User: The target is an acylphosphatase from Pseudomonadota: MSEHRSVAIIVRGRVQGVGYRAWTKGVAEARGLAGTVRNRQDGSVEAHLAGPAEAVAAVIEACRQGPPGARVEDLTVSDRAASSPAAGTRGVQILPTA

The starting antibody Fv, numbered sequentially along each chain, is: VH: QVQLQESGPGLVKPSETLSLTCTVSGGSINGPGDLWGWIRQPPGKGLEWIGSIGSGGRTNYNPSLKSRVTISVDTSKNQFSLKMNSMTAADTAVYYCAREELIPDDSDDDSYVNALLYWGQGTLVTVSS VL: QSALTQPPSVSGAPGQRVAISCTGSSANIGAGSRVHWYQQLPRTAPKLLIYGTSSRASGVPDRFSGSQSGTSASLVITGLQPEDEADYFCQSNDYSLLTTVFGTGTKVTVL

Predicted complex (target, then binder):
Amino acid sequence: MSEHRSVAIIVRGRVQGVGYRAWTKGVAEARGLAGTVRNRQDGSVEAHLAGPAEAVAAVIEACRQGPPGARVEDLTVSDRAASSPAAGTRGVQILPTA
Amino acid sequence: QVQLQESGPGLVKPSETLSLTCTVSGGSINGPGDLWGWIRQPPGKGLEWIGSIGSGGRTNYNPSLKSRVTISVDTSKNQFSLKMNSMTAADTAVYYCAREELIPDDSDDDSYVNALLYWGQGTLVTVSS
Amino acid sequence: QSALTQPPSVSGAPGQRVAISCTGSSANIGAGSRVHWYQQLPRTAPKLLIYGTSSRASGVPDRFSGSQSGTSASLVITGLQPEDEADYFCQSNDYSLLTTVFGTGTKVTVL
């Protein structure tokens, strides 16, 4: 029985314009996670991910590498209360740049 | 226009190491965003992705080959290389180098795909005693 | 291992329509990974034909088209011509393996 975990992730480096958001959506959904991912105006990528704790941990580790064209310089993780980014929806949604 | 050319031995003995080099012309190997890959095709069979090397020297390998494969780059010569250990007859194949180019996928912003746009002509490597 | 399955061969007469399936899993095509198609004429290197599931590469005639649904993708050739006789390979990302995978390949024969 996996515990449920909800996180916010901020990824910095060469992470925009390299397919990071679509990659994150695919990797997270393949592991049954729900959430959101978006570009930020400061050049970082923000993700909110929720699901089984083991799957969340695995996706965080994959995000440290990112898609093959990315160069991740920093990744910060904050645990969040379970405000569901996907209550009533499934999967990971790409949101507008903020 | 980017051009790629494989070079290396056409014959390798069993248990020995294959070393191939891909020379890139018409573009810099050290450019951002693209990946430089190796693909092989055994005679009469399909394509098998071996691995790639990209930004900052980061490598990605086919899990079934990972224990035997090293891909590296020499930016001073505008080349990237494949080393594959412990060759067997099953490794006889045409080996291709290729550039995986990041292409916009006309859906949303930051929707890009990596596709193998530029290929070398291929070089046959036979593993035989 | 290959994660994408294609029929070994398909055939058609000139002018006919043929379709090539590329079947994957929930970890690749089913997770929304885009599908690329390569044409390999005899004794030549593969050439990019379709990228991003449905976009034609430069110089590719509009009788080639691609689509994706569920865990599968399809390449359709209409108005089949003798020069279309080749091997065709699909490709996608696999998000569980974190790798690129090719399909098993399909030989198209023009009768």

Advisor: Every structure and effect here is computed rather than measured, with outcomes drawn from comparing how the predicted interfaces score.

User: Heavy-chain Asp109, in CDR-H3, hydrogen-bonds through its backbone to target Arg21. What does D109W do?

Advisor: The predicted effect is neutral, so the parent sequence stays as it is. The tryptophan rests against target Ala22, Lys25 and Ile94, and the bond to Arg21 disappears. The new packing may simply offset what is lost.

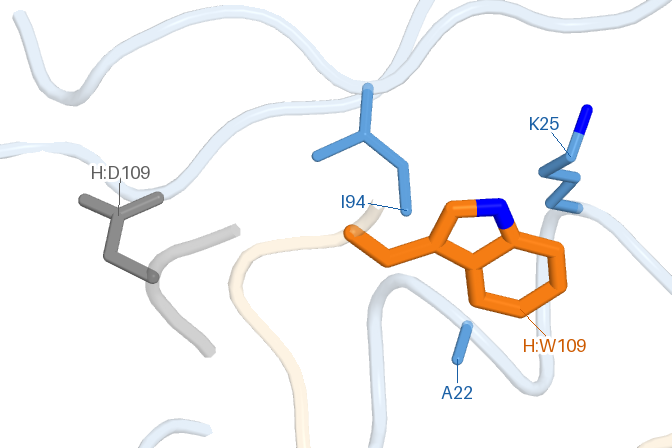
Heavy-chain D109W near target Ala22, Lys25 and Ile94 (blue), with the old side chain gray, the new one orange and the old binder overlaid on the new pose. Only one of the repeated predictions is pictured each time, with dashes for its possible hydrogen bonds; the text follows the consensus of the predictions, so the two can differ.

User: Next door, heavy-chain Asp110 lies against target Arg21 and forms a salt bridge with it. How does D110Q fare?

Advisor: It scores about level with the parent sequence and is not kept. Glutamine trades the salt bridge for a hydrogen bond from its own backbone to Arg21, and heavy-chain Ser55 loses its bond to target Arg14. The charge pair appears replaceable in this setting.

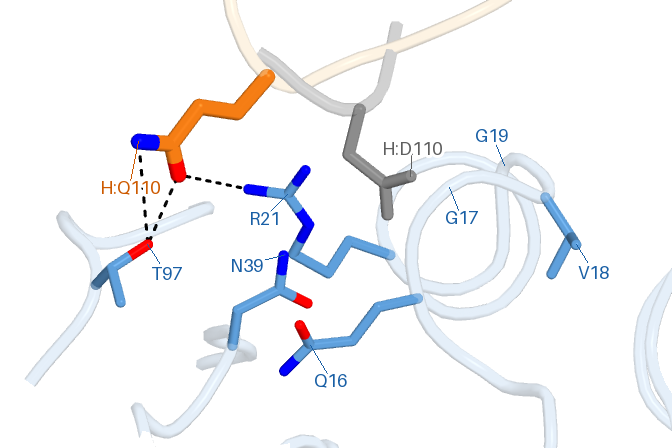
Heavy-chain D110Q with target Gln16 through Gly19, Arg21, Asn39 and Thr97.

User: Heavy-chain Arg58, in CDR-H2, hydrogen-bonds to the backbone of target Gln65, Gly66 and Pro67 and leans on Gln65 and Pro68. What about R58S?

Advisor: This variant scores far below the parent sequence and is dropped. No reliable bound arrangement emerges. Serine is probably too short to reach that stretch of target backbone, with nothing else to take over the arginine's role.

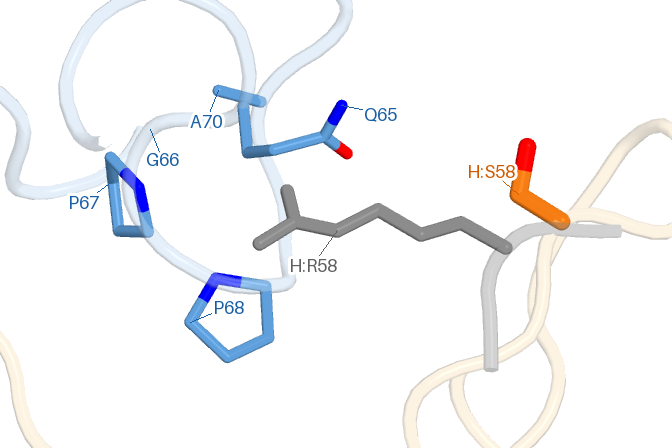
Heavy-chain R58S overlaid on the earlier pose, beside target Gln65 through Pro68 and Ala70.

User: Back at heavy-chain Asp109, with its backbone bond to target Arg21, what does D109L give?

Advisor: The score is essentially unchanged, and aspartate stays. Leucine only grazes Arg21, while heavy-chain Leu102 loses its packing on target Val18. With aspartate, tryptophan and leucine all scoring alike, the side chain at position 109 seems to matter little.

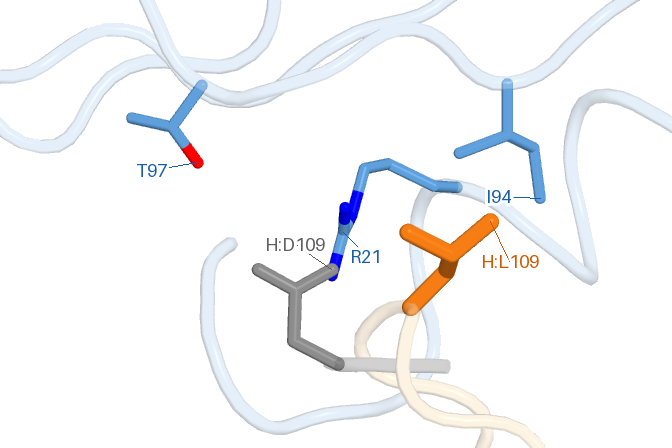
Heavy-chain D109L with target Arg21, Ile94 and Thr97.

User: Heavy-chain Asn114, in CDR-H3, has no consistent contact with the target. What happens with N114G?

Advisor: The predicted effect is negative, so asparagine stays. The variant's placement on the target is uncertain, and the contacts do not explain the loss. One possibility is that glycine, with its freer backbone, loosens the shape of the loop.

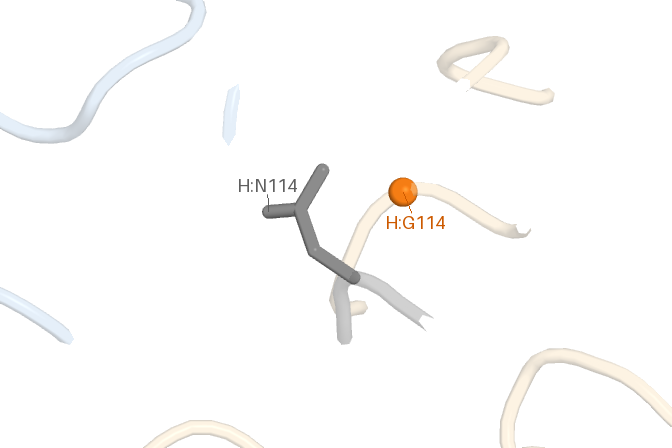
Heavy-chain N114G, with no target residue near enough to draw.

User: Heavy-chain Arg58 holds the target's Gln65 to Pro68 stretch, heavy-chain Asn60 just brushes Pro68, and heavy-chain Ser107 has no regular partner. How does R58I+N60W+S107D do?

Advisor: It scores above the parent sequence, and all three mutations are carried forward. Trp60 lies across target Gln65, Pro67, Pro68, Gly69 and Ala70 and hydrogen-bonds to the backbone of Gly66 and Pro67. Ile58 meets target Arg71, while Asp107 makes no lasting contact. Elsewhere on the heavy chain, Leu35 gains packing against target Gly69 and the Thr59 backbone bonds to target Gln65, though Ser55 loses its bond to target Arg14 and Leu102 eases off target Val18.

A broad, flat indole suits a loop rich in proline and glycine, which offers nonpolar rings and exposed backbone. Tryptophan plausibly takes over the arginine's former job, but this variant cannot separate the three contributions.

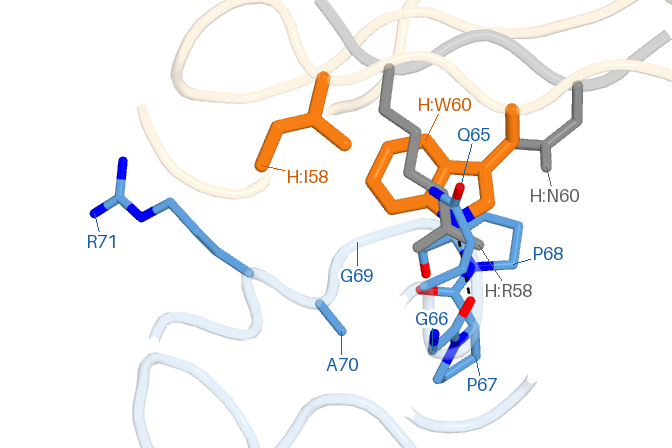
Heavy-chain R58I+N60W with target Gln65 through Arg71.

User: Heavy-chain Leu102, in CDR-H3, now has only marginal contact with target Val18. What does L102I do?

Advisor: The predicted effect is positive, and this variant becomes the parent sequence. Isoleucine settles against Val18. The two side chains are the same size and both nonpolar, so the gain probably comes from shape, with branching closer to the backbone fitting the valine better.

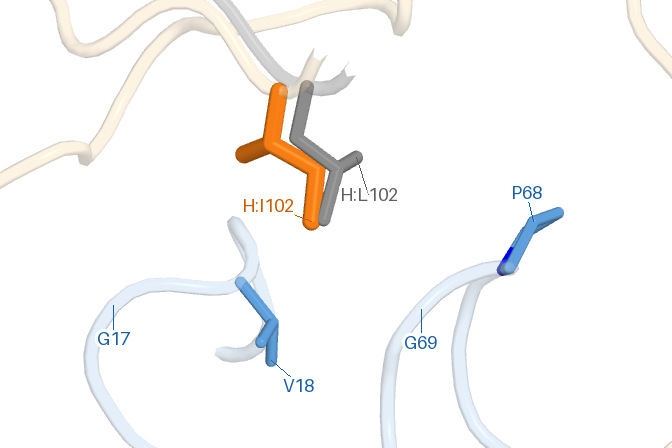
Heavy-chain L102I with target Gly17, Val18, Pro68 and Gly69.

User: Heavy-chain Ile102 sits against target Val18, heavy-chain Asp110 pairs with target Arg21, and the backbone of light-chain Ser96 bonds to target Arg31. What about heavy-chain I102F + heavy-chain D110E + light-chain S96N?

Advisor: The combination is far inferior by the score, and none of it is kept. Phe102 covers target Gly17, Val18 and Gly19, Glu110 retains the salt bridge, and Asn96 loses the hydrogen bond, only skimming target Ala30 and Arg31. The bulkier ring or the lost bond could be responsible, though no single mutation is isolated. Touching more of the target does not guarantee a better fit.

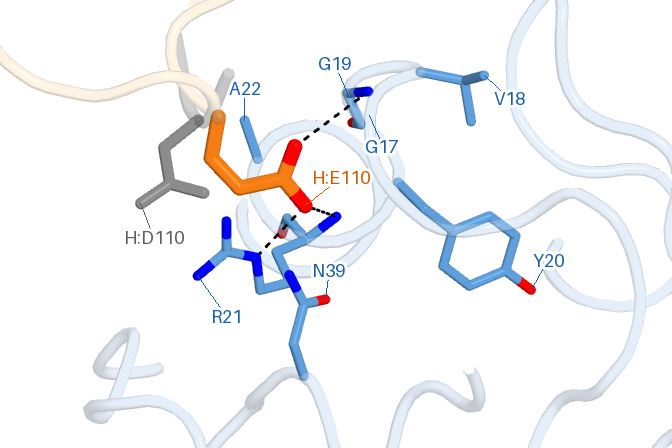
Heavy-chain D110E with target Gly17 through Ala22 and Asn39.

User: On the heavy chain, Pro32 grazes target Arg14, the Thr59 backbone bonds to target Gln65, and Trp60 spans target Gln65 to Ala70. How does P32A+T59I+W60F compare?

Advisor: It scores far below the parent sequence and is discarded. Ala32 has no persistent contact, and Ile59 hardly reaches Gln65. Phe60 still meets target Gln65, Pro67 and Pro68, but gives up Gly69, Ala70 and the hydrogen bonds. Phenylalanine's smaller ring and missing NH are a plausible cause, although the other two mutations may contribute.

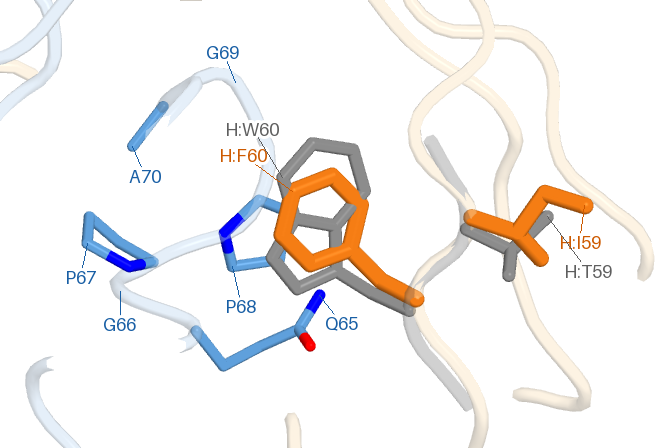
Heavy-chain T59I+W60F with target Gln65 through Ala70.

User: Heavy-chain Ile102 and Asp110 engage target Val18 and Arg21, respectively, and heavy-chain Asn114 now bonds to the backbone of target Pro68. What does I102R+D110N+N114F do?

Advisor: The predicted effect is strongly negative, so the parent sequence stands. Arg102 lies against target Gly17 and bonds to its backbone, Asn110 is left at the fringe of Arg21, and Phe114 contacts Val18 in place of bonding to Pro68. Putting a charge at a nonpolar spot while removing polar links probably adds up, but the share of each is unknown.

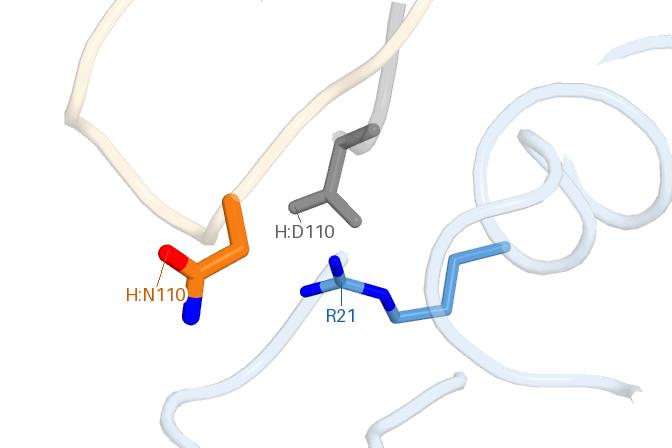
Heavy-chain D110N near target Arg21, with the old binder overlaid on the new pose.

User: Heavy-chain Asp105, in CDR-H3, makes no sustained contact with the target. How does D105V fare?

Advisor: It is superior by the score and joins the parent sequence. Valine has no regular target partner either, so the contacts offer no explanation. Removing a charge from this very acidic loop, or restricting its motion with a branched side chain, might help indirectly.

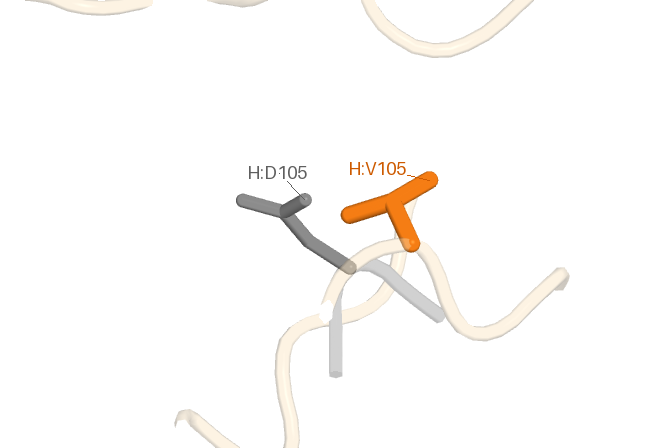
Heavy-chain D105V, with no target residue within drawing range.

User: Heavy-chain Trp60 covers the target's Gln65 to Ala70 segment and bonds to the backbone of Gly66 and Pro67. What about W60Y alone?

Advisor: This variant scores far below the parent sequence, and tryptophan stays. Tyrosine keeps contact with target Gln65, Pro67 and Pro68 and bonds to the backbone of Ala70, but loses the original hydrogen bonds and the packing on Gly69 and Ala70. Together with the phenylalanine variant, this suggests that the site needs the indole's breadth and donor position, beyond just an aromatic ring.

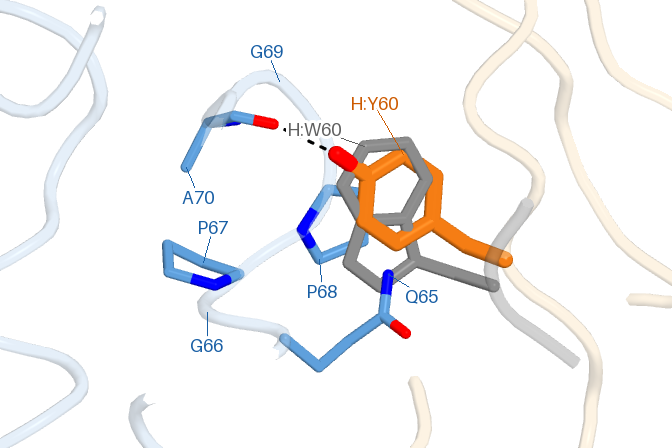
Heavy-chain W60Y with target Gln65 through Ala70.

User: Heavy-chain Leu35, in CDR-H1, rests on target Pro68 and Gly69. What does L35V change?

Advisor: The two score about the same, so leucine is retained. The shorter valine keeps Pro68 and lets go of Gly69, which suggests that this position's contact with the glycine is dispensable.

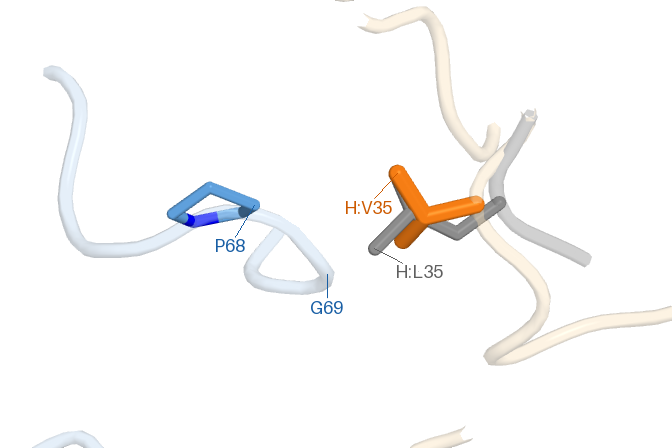
Heavy-chain L35V with target Pro68 and Gly69.

User: In the current parent sequence, heavy-chain Ile102 contacts both target Val18 and Gly69. How does I102A do?

Advisor: It is much inferior by the score and is not adopted. Alanine loses both contacts and only brushes target Gly17, while heavy-chain Asp109 gains a backbone bond to target Arg21. A lone methyl group is probably too small to fill the space between the two target loops.

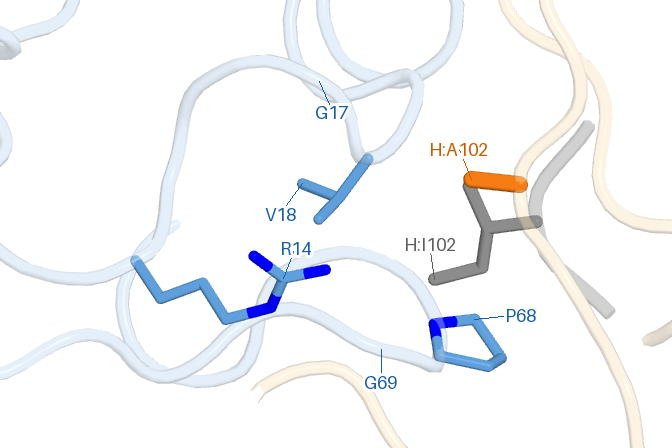
Heavy-chain I102A with target Arg14, Gly17, Val18, Pro68 and Gly69.

User: Light-chain Tyr95, in CDR-L3, lies along target Trp23, Gly26 and Val27, and its backbone bonds to Arg31. What happens with Y95K?

Advisor: The predicted effect is large and negative, so tyrosine remains. No dependable pose is found, leaving the new contacts unknown. Target Gly26 likely leaves a flat patch on the helix that suits a ring, and a flexible lysine would cover it poorly while bringing positive charge near Arg31.

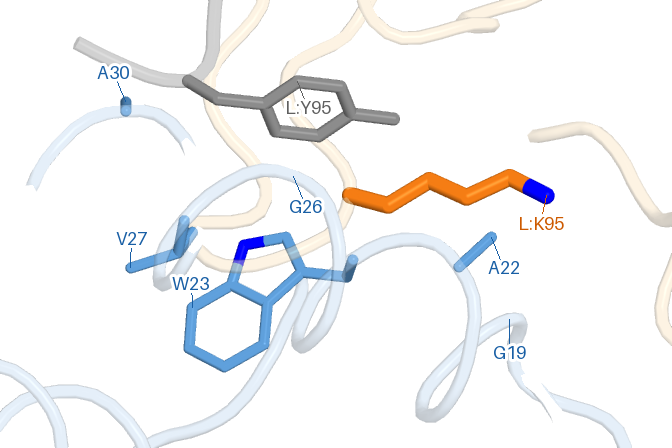
Light-chain Y95K overlaid on the earlier pose, with target Gly19, Ala22, Trp23, Gly26, Val27 and Ala30.

User: Returning to heavy-chain Ile102, against target Val18 and Gly69, what does I102M do?

Advisor: It scores far below the parent sequence and is set aside. The antibody is modelled in a different pose, with methionine against target Lys25. Being nonpolar seems insufficient here, as a long, unbranched chain may not reproduce isoleucine's compact fit.

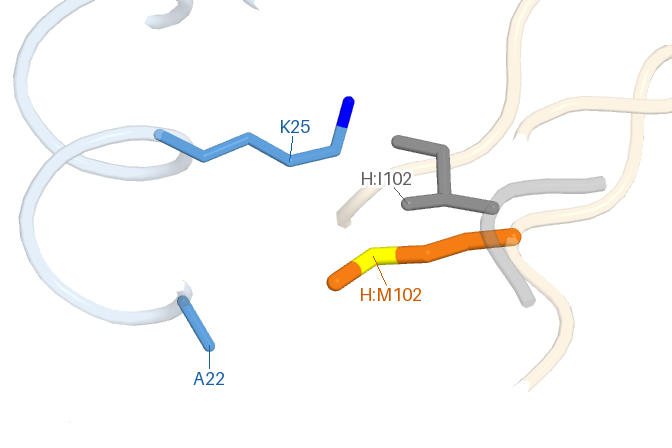
Heavy-chain I102M near target Ala22 and Lys25, with the old binder overlaid on the new pose.

User: Which design is best overall?

Advisor: The one carrying heavy-chain R58I+N60W+L102I+D105V+S107D, with the light chain unchanged. It scores far above the starting antibody, and its interface is predicted with confidence. Its sequence is: VH: QVQLQESGPGLVKPSETLSLTCTVSGGSINGPGDLWGWIRQPPGKGLEWIGSIGSGGITWYNPSLKSRVTISVDTSKNQFSLKMNSMTAADTAVYYCAREEIIPVDDDDDSYVNALLYWGQGTLVTVSS VL: QSALTQPPSVSGAPGQRVAISCTGSSANIGAGSRVHWYQQLPRTAPKLLIYGTSSRASGVPDRFSGSQSGTSASLVITGLQPEDEADYFCQSNDYSLLTTVFGTGTKVTVL

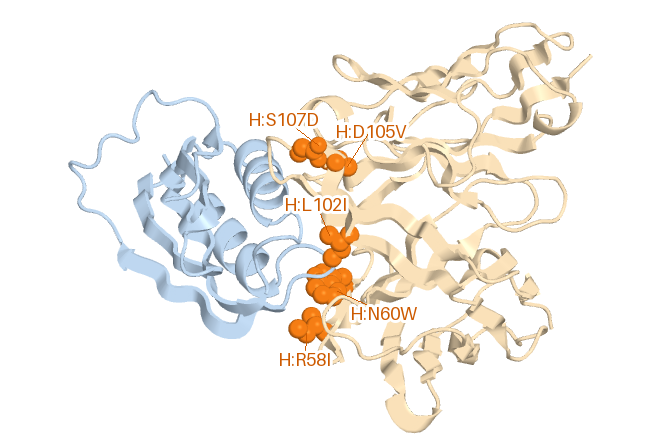
The whole final complex, with the target pale blue, the binder pale orange and the side chains that differ from the start as orange spheres.

User: What does this target want from a binder?

Advisor: The predictions favor closely fitted side chains at three positions. Heavy-chain 60 calls for tryptophan, covering target Gln65 to Ala70 and bonding to its backbone. Heavy-chain 102 calls for isoleucine, between target Val18 and Gly69. Light-chain 95 does well with tyrosine against the target helix at Trp23, Gly26 and Val27, though lysine is the only alternative tried.

Around these, the predictions support keeping heavy-chain Asn114, which bonds to the backbone of target Pro68, and prefer valine to aspartate at heavy-chain 105 without a direct contact to explain it. Heavy-chain Asp110 pairs with target Arg21, but glutamine scores similarly, and heavy-chain 35 and 109 tolerate the substitutions tried.

They disfavor smaller rings at heavy-chain 60, alanine or methionine at heavy-chain 102, glycine at heavy-chain 114 and lysine at light-chain 95. Aromatic or charged residues at heavy-chain 102 are suspect, though seen only in combinations. Removing heavy-chain Arg58 looks costly unless another residue takes up its hold on the target's proline-rich loop.